# Nanobody substitutions at the helical face of a DUF4286 domain-containing protein

The target is a DUF4286 domain-containing protein from Marinilabiliaceae.

Target sequence: MPNKYIFNVSFYMDPSYFSKWESWIERELFPLAGHLNPGNSHEVFEVLSGVNQGMKVFSVQFICKDEFQLDRLQKGLIPLFNLFKQQFGEEVTYFESVLKKVQ

Starting nanobody sequence, the first template: QVKLQESGGGLVQPGGSLRLSCASSVPIDRFYFMGWYRQAPGKQRELVAGITSDGIKLYADSVKGRFTISRDDAKNTVFLQMNSLTTEDTAVYYCNAYPLGRPGVPTYWGQGTQVTVSS

Backbone model:
């Protein structure tokens, strides 16, 4: 069954951190994710509803065809996200979620 | 069962060097990632350096240029060369390893080795 999962990461930040964050996803996150799952695609969305005044929320979604691609992202990105926490501290936080296709 | 054994810790003066080793009871070519974390008293465990099976190296900003990670698959060992040490590097250093593409298979941790940087 193709494209069974989305690995989503929601990032929460003050707008002043957007440029630093955007550079990080382009230089660190996307290259590593592409290495883990060659040919994998991603989408970046701004979340427009339910967002606290003065904050920005971005949803970065990776399409995974099966549980093996999902496992590679969930585990393979752990070291990078540990470095992210060390670099961004509480200024940019994130929340991971997994979506399973039901239809 | 996978067992990871750290060694090479100890007491060293500021500016000194140490080399940590993490020996695996199994071939390390089965692990996507092997790395070094450290934890100082009262602090959260943080990633210091890591290396993937494909040779991608990751470093915390605080250690870049001073620490070098490497692997020797023939010896089932990962090394951390630590140069220009400061008191801020004092911590217990833990080895970590895990496979990839294997749902349900856990990550593995060593028991740690103490590094103390003090004059």
């Amino acid at each position: 069954m193709p494209n069974k999962y989305i690995f989503n990461v929601s990032f929460y930040m003050d707008p002043s951190y957007f440029s630093k964050w955007e550079s990080w996803i382009e230089r660190e996150l996307f290259p590593l994710a592409g290495h883990l799952n060659p040919g994998n695609s991603h989408e970046v969305f701004e979340v427009l509803s339910g967002v606290n005044q003065g904050m920005k929320v971005f949803s970065v979604q990776f399409i995974c065809k099966d549980e093996f691609q999902l496992d590679r992202l969930q585990k393979g990105l752990i070291p990078l996200f540990n470095l992210f926490k060390q670099q961004f501290g509480e200024e940019v936080t994130y929340f991971e979620s997994v979506l399973k296709k039901v239809q | 069962q996978v067992k990871l054994q750290e060694s090479g810790g100890g007491l060293v003066q500021p500016g000194g060097s140490l080399r940590l080793s993490c020996a695996s009871s199994v071939p390390i070519d089965r692990f996507y990632f092997m790395g070094w974390y450290r934890q100082a008293p009262g602090k959260q465990r943080e990633l210091v350096a890591g290396i993937t099976s494909d040779g991608i190296k990751l470093y915390a900003d605080s250690v870049k240029g001073r620490f070098t990670i490497s692997r020797d698959d023939a010896k089932n060992t990962v090394f951390l060369q630590m140069n220009s040490l400061t008191t801020e590097d004092t911590a217990v250093y833990y080895c970590n390893a895990y496979p990839l593409g294997r749902p349900g298979v856990p990550t593995y941790w060593g028991q740690g080795t103490q590094v103390t940087v003090s004059s």

All structures and binding outcomes below are computed rather than measured, so experiments could show something different.

## The CDR3 tip, with CDR1 and CDR2

The first variant changes G to V at position 101, counting sequentially along the nanobody chain. G101 sits in CDR3, where its backbone hydrogen-bonds to the target's D71. The variant is predicted to bind more weakly than the template, which is kept. The model does not place V101 reliably, so no new contact can be read. One possible reason is bulk: valine adds a branched side chain where glycine has none.

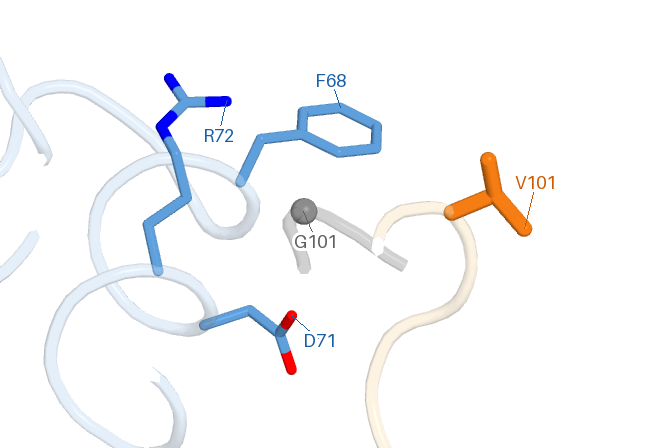
G to V at position 101, laid onto the template's pose near the target's F68, D71 and R72; the old side chain is gray, the new one orange and the target's residues blue. The close-ups each come from a single predicted structure, whose polar contacts are dashed; a bond that most other predictions lack is treated as absent in the text.

The next variant carries two substitutions, I to L at position 56 in CDR2 and R to Y at position 102 in CDR3. In the template, I56 rests against the target's H35, while the backbone of R102 hydrogen-bonds to the target's D71 and K75. Together the substitutions are predicted to weaken binding, and the template stays. Neither new residue has a dependable position in the model. Losing arginine's positive charge near the acidic D71 may matter, but the two changes are not separated, so neither can be blamed.

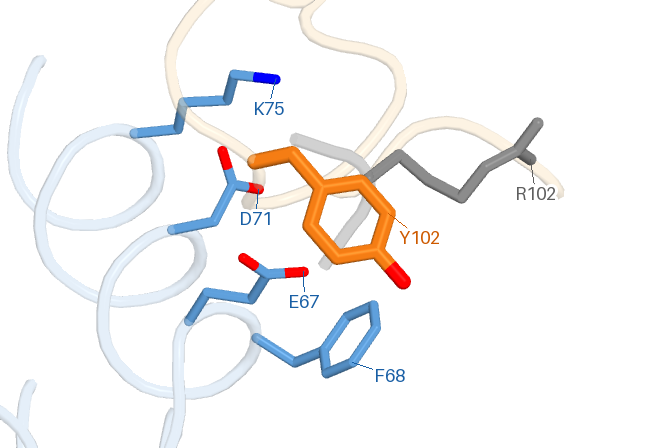
R to Y at position 102, laid onto the template's pose, with the target's E67, F68, D71 and K75.

Another pair follows: Y to F at position 32 in CDR1 and L to P at position 100 in CDR3. Y32 lies against the target's L36, and L100 touches the target's R72 and K75. This variant, too, is predicted to bind more weakly, leaving the template unchanged. The model gives no trustworthy placement for F32 or P100. Proline is more rigid than leucine and could disturb the loop, though this pair alone cannot show which substitution is costly.

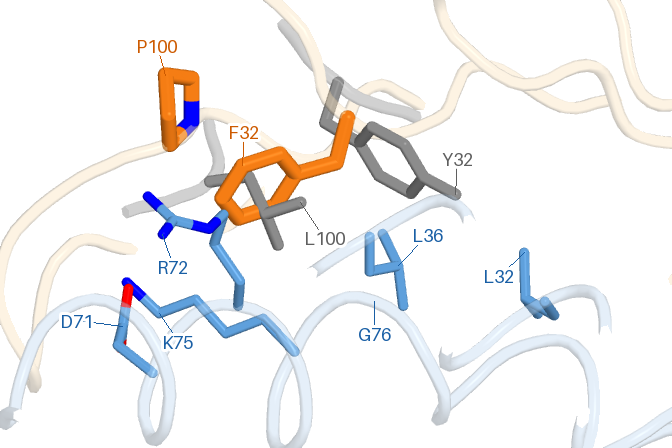
Y to F at position 32 and L to P at position 100, with the target's L32, L36, D71, R72, K75 and G76.

## CDR1 and CDR2 beside H35 and L36

Y to F at position 32 now appears with a different partner, I to Y at position 56. The template is still the starting nanobody, with Y32 against the target's L36 and I56 against its H35. The pair is predicted to bind more tightly, and it becomes the new template. The whole pose shifts. F32 keeps L36 and adds the target's G76, while Y56 reaches P31, L32 and H35 and its side chain hydrogen-bonds to the backbone of L32. A plausible reason is that tyrosine offers both an aromatic ring and a polar hydroxyl, where isoleucine has only hydrocarbon. The gain still belongs to the pair, since neither substitution is tested alone here.

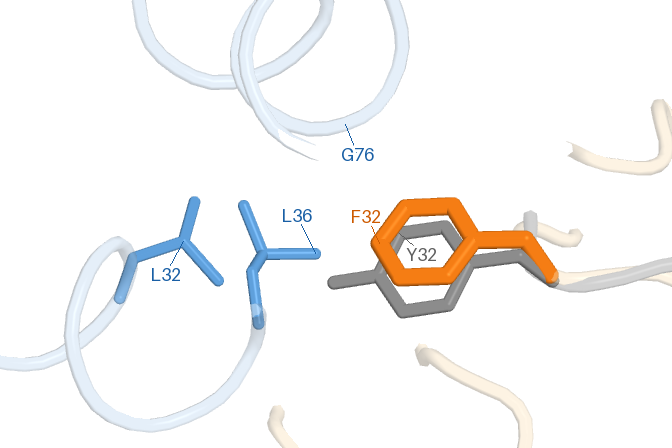
Y to F at position 32, with the target's L32, L36 and G76.

The following variant changes F to L at position 32. In the updated template, F32 touches the target's L36 and G76. Replacing it is predicted to make binding weaker, so F32 remains. The model settles into a different pose, in which L32 meets the target's P79 instead. Leucine is greasy but not aromatic, which suggests that the ring, and not just a hydrophobic side chain, helps at this position.

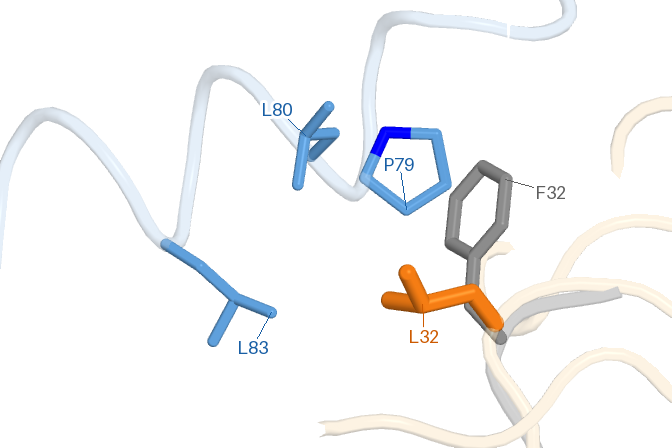
F to L at position 32, with the old binder laid onto the new pose, near the target's P79, L80 and L83.

## CDR3 beside K75

Position 103, in CDR3, changes from P to N. In the current template P103 makes only marginal contact with the target's K75. The variant is predicted to bind more tightly and is carried forward as the template. N103 nevertheless has no lasting contact with the target, so the contacts do not explain the improvement. Asparagine's polarity may simply suit a loop position that is not buried against the target.

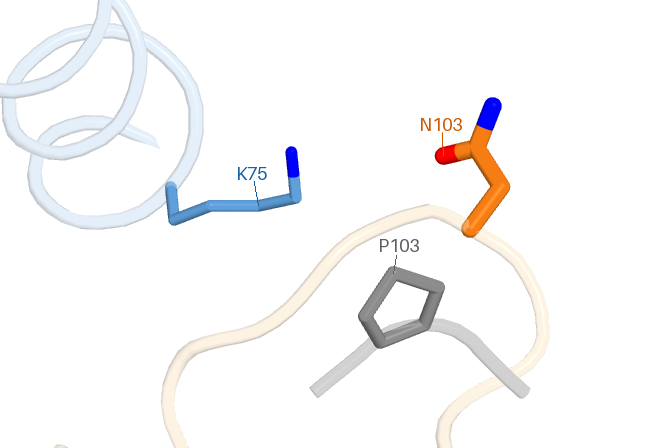
P to N at position 103, with the old binder laid onto the new pose, near the target's K75.

G to V at position 101 returns, now in a template that carries F32, Y56 and N103. Here G101 only grazes the target's D71 and K75. The substitution is predicted to bind much more weakly, and glycine is retained. V101 again lacks a reliable position. The added bulk may be poorly accommodated in this loop, but with so little contact beforehand, the interface itself does not account for the size of the loss.

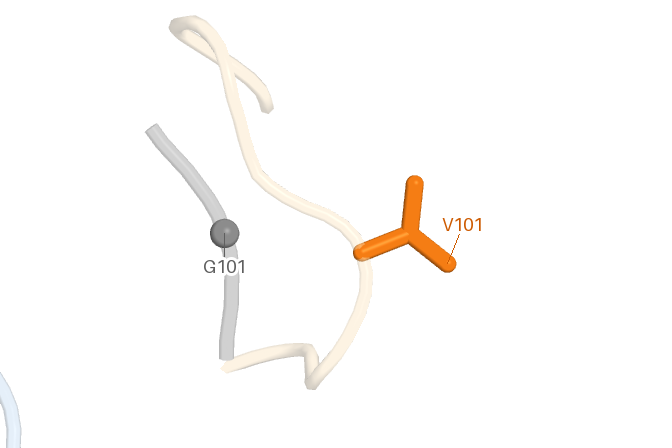
G to V at position 101, laid onto the template's pose, where no target residue is close enough to be drawn.

The next substitution is Y to D at position 98, also in CDR3. The side chain of Y98 hydrogen-bonds to the backbone of the target's K75, and the residue also rests against the target's P79. Despite those contacts, the variant is predicted to bind more tightly than the template and replaces it. D98 itself holds no steady contact. Elsewhere, the binder's Y37 loses its hydrogen bond to the target's N82, and D61 trades a hydrogen bond with Q87 for simple packing against it. The listed contacts therefore do not explain the gain; a general attraction between acidic D98 and the nearby basic K75 is possible, though no salt bridge is modelled.

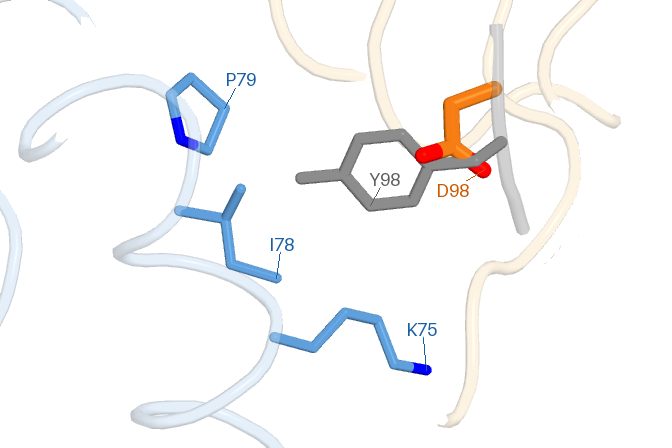
Y to D at position 98, with the target's K75, I78 and P79.

With D98 in place, G to V at position 101 is modelled once more. G101 now has only a slight brush with the target's K75. This time the variant is predicted to bind about as tightly as the template, which is kept unchanged. V101 lightly meets D71 and K75, and D61 regains its hydrogen bond to Q87. The only difference from the previous background is residue 98, so the predicted cost of valine appears to depend on its neighbor in the loop.

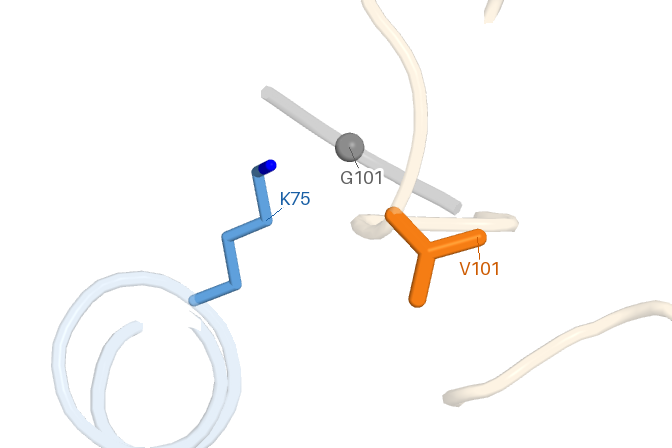
G to V at position 101, with the old binder laid onto the new pose, near the target's K75.

## CDR2 around H35, with CDR1

Attention moves to position 54 in CDR2, where D becomes L. D54 both hydrogen-bonds to the target's H35 and packs against it. The variant is predicted to bind far more weakly, so D54 stays. L54 still lies against H35, but the hydrogen bond is gone, while D61 gains one to Q87. Leucine's side chain has neither charge nor hydrogen-bonding groups, a likely handicap beside histidine.

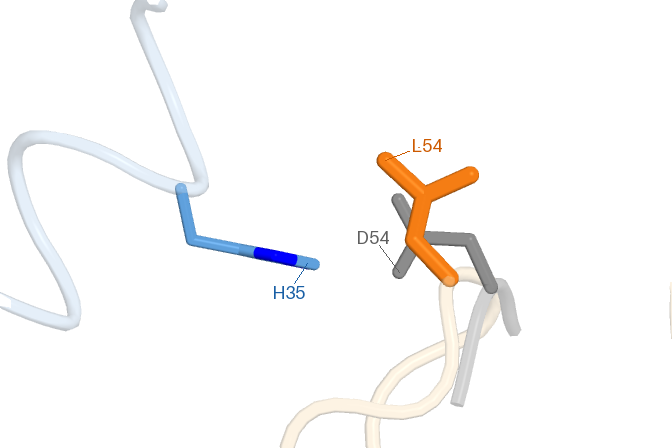
D to L at position 54, with the target's H35.

At position 56, Y is replaced by R. Y56 touches the target's P31, L32 and H35, and its side chain hydrogen-bonds to the backbone of L32. The substitution is predicted to cause a large loss of binding, and the template is unchanged. R56 cannot be placed with confidence. Arginine has a charge but no aromatic ring, which probably fits this partly greasy patch less well.

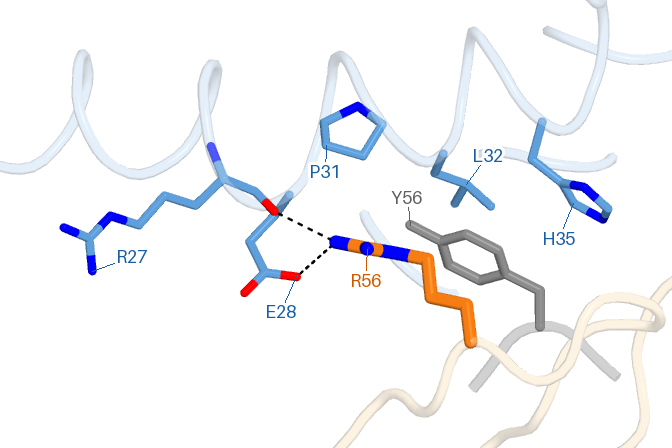
Y to R at position 56, with the target's R27, E28, P31, L32 and H35.

The same tyrosine is then changed to F, a substitution that removes only the hydroxyl. The starting contacts are those just described. Binding is again predicted to be much weaker, and Y56 is kept. F56 still covers P31, L32 and H35, but the hydrogen bond to the backbone of L32 disappears, even as D61 gains one to Q87. Because the ring remains, the hydroxyl is the likeliest source of the loss.

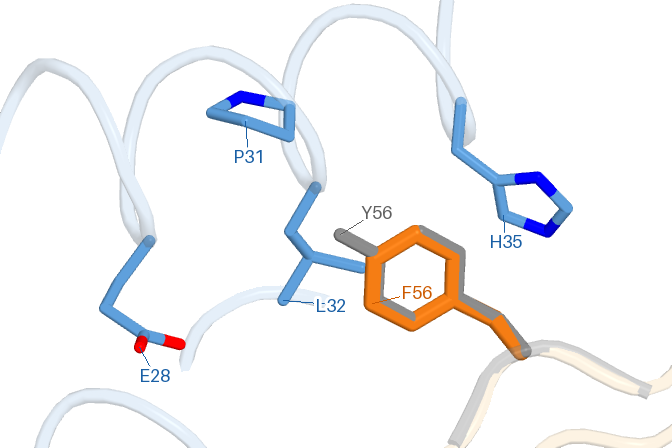
Y to F at position 56, with the target's E28, P31, L32 and H35.

Position 54 comes up again, this time with D to Y. The template's D54 has its hydrogen bond and packing contact with the target's H35. The variant is predicted to bind far more weakly and is not carried forward. Y54 packs against H35 without the hydrogen bond. Two contacts appear elsewhere, a D61 hydrogen bond to Q87 and a salt bridge between the binder's R102 and the target's D71, but they do not rescue the prediction. An aromatic ring seems a poor substitute for a small acidic side chain here.

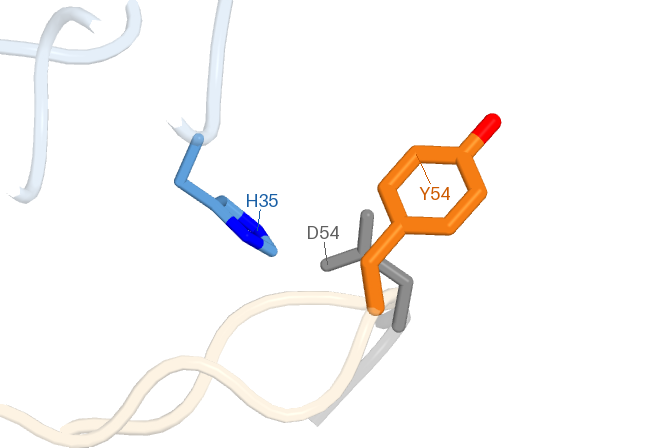
D to Y at position 54, with the target's H35.

A double variant combines F to Q at position 32 with L to K at position 58, near the end of CDR2. In the template F32 touches the target's G76, and L58 rests against P79 and L80. The pair is predicted to bind much more weakly, so both original residues remain. Neither Q32 nor K58 is placed reliably. Both substitutions put polar groups where the template has hydrophobic ones, a probable mismatch, but their separate shares are unknown.

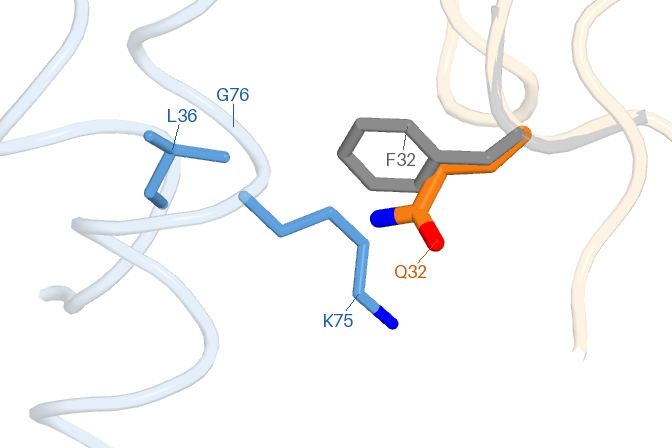
F to Q at position 32, laid onto the template's pose, with the target's L36, K75 and G76.

D to S at position 54 is a gentler change in size and keeps a side chain able to hydrogen-bond. D54 makes its usual two contacts with the target's H35. Even so, the variant is predicted to bind far more weakly, and aspartate is retained. S54 preserves both the hydrogen bond and the packing, and D61 gains a hydrogen bond to Q87, so the contact pattern does not explain the drop. Serine, like leucine and tyrosine, lacks aspartate's negative charge, which may be what matters beside H35.

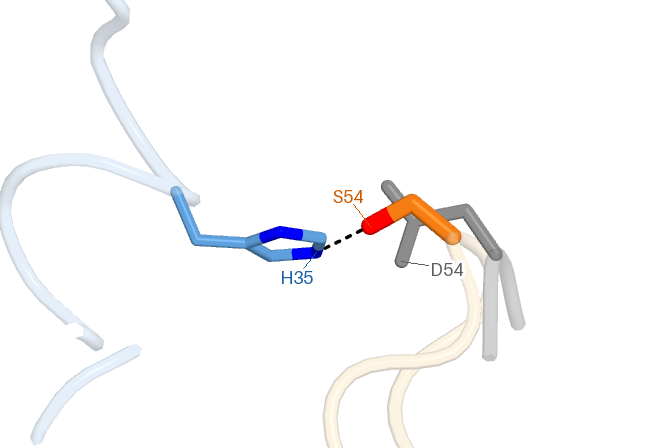
D to S at position 54, with the target's H35.

## The end of CDR2 near L83

Here Y becomes E at position 59. Y59 has only a faint contact with the target's L83. The variant is predicted to bind more weakly than the template, which is kept. E59 touches L83 just as lightly, yet contacts rearrange elsewhere. L47 gains packing and a backbone hydrogen bond to N82, and L100 reaches G76; in exchange, F32 loses G76, Y56 loses its hydrogen bond to the backbone of L32, and D61 loses Q87. A negative charge beside a leucine is a plausible disadvantage.

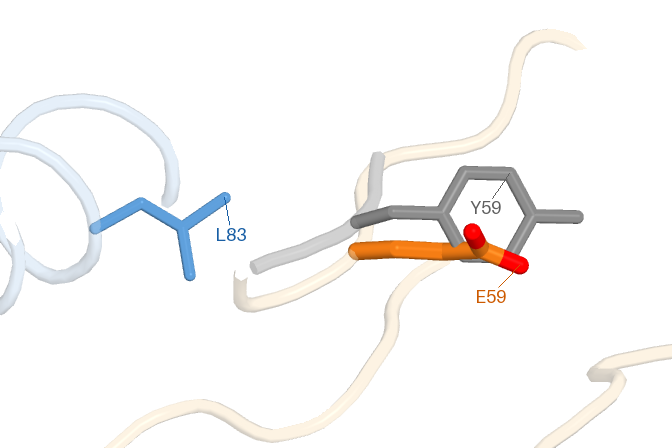
Y to E at position 59, with the target's L83.

## The assembled interface

The best design overall is the template reached with Y to D at position 98. It differs from the starting nanobody by F32, Y56, D98 and N103, and is predicted to bind far more tightly, with moderate confidence in the modelled interface.

Best nanobody sequence: QVKLQESGGGLVQPGGSLRLSCASSVPIDRFFFMGWYRQAPGKQRELVAGITSDGYKLYADSVKGRFTISRDDAKNTVFLQMNSLTTEDTAVYYCNADPLGRNGVPTYWGQGTQVTVSS

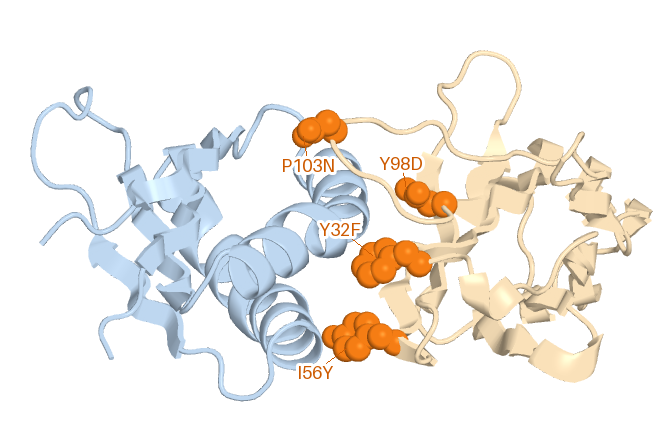
The whole complex, with the target in pale blue, the binder in pale orange and the side chains that differ from the start as orange spheres.

## What this target wants from a binder

The predictions favor a CDR2 that grips the target's P31, L32 and H35. Position 56 does best as tyrosine, with a ring for packing and a hydroxyl for the backbone of L32; losing the hydroxyl alone is predicted to be costly. Position 54 calls for aspartate. Leucine, tyrosine and serine all fare far worse there, even though serine keeps the contacts, so an acidic side chain seems to be the safe choice.

Around the target's G76, P79 and L80, the predictions favor hydrophobic side chains. Phenylalanine at position 32 is preferred over leucine, while its advantage over tyrosine is seen only alongside the change at position 56. Leucine at position 58 is best left alone, although lysine there was modelled only together with a change at position 32. Nearby, F33 and L47 also rest against P79 in the best design, and glutamate at position 59 is better avoided.

In CDR3, the predictions favor aspartate at 98 and asparagine at 103, for reasons the contacts leave open. Glycine at 101 is the cautious choice, since valine is harmful in two backgrounds and neutral only with D98. Changes at 100 and 102 were modelled only in losing pairs, so advice there is tentative: keep leucine and arginine. Contact counts alone are a poor guide to this loop.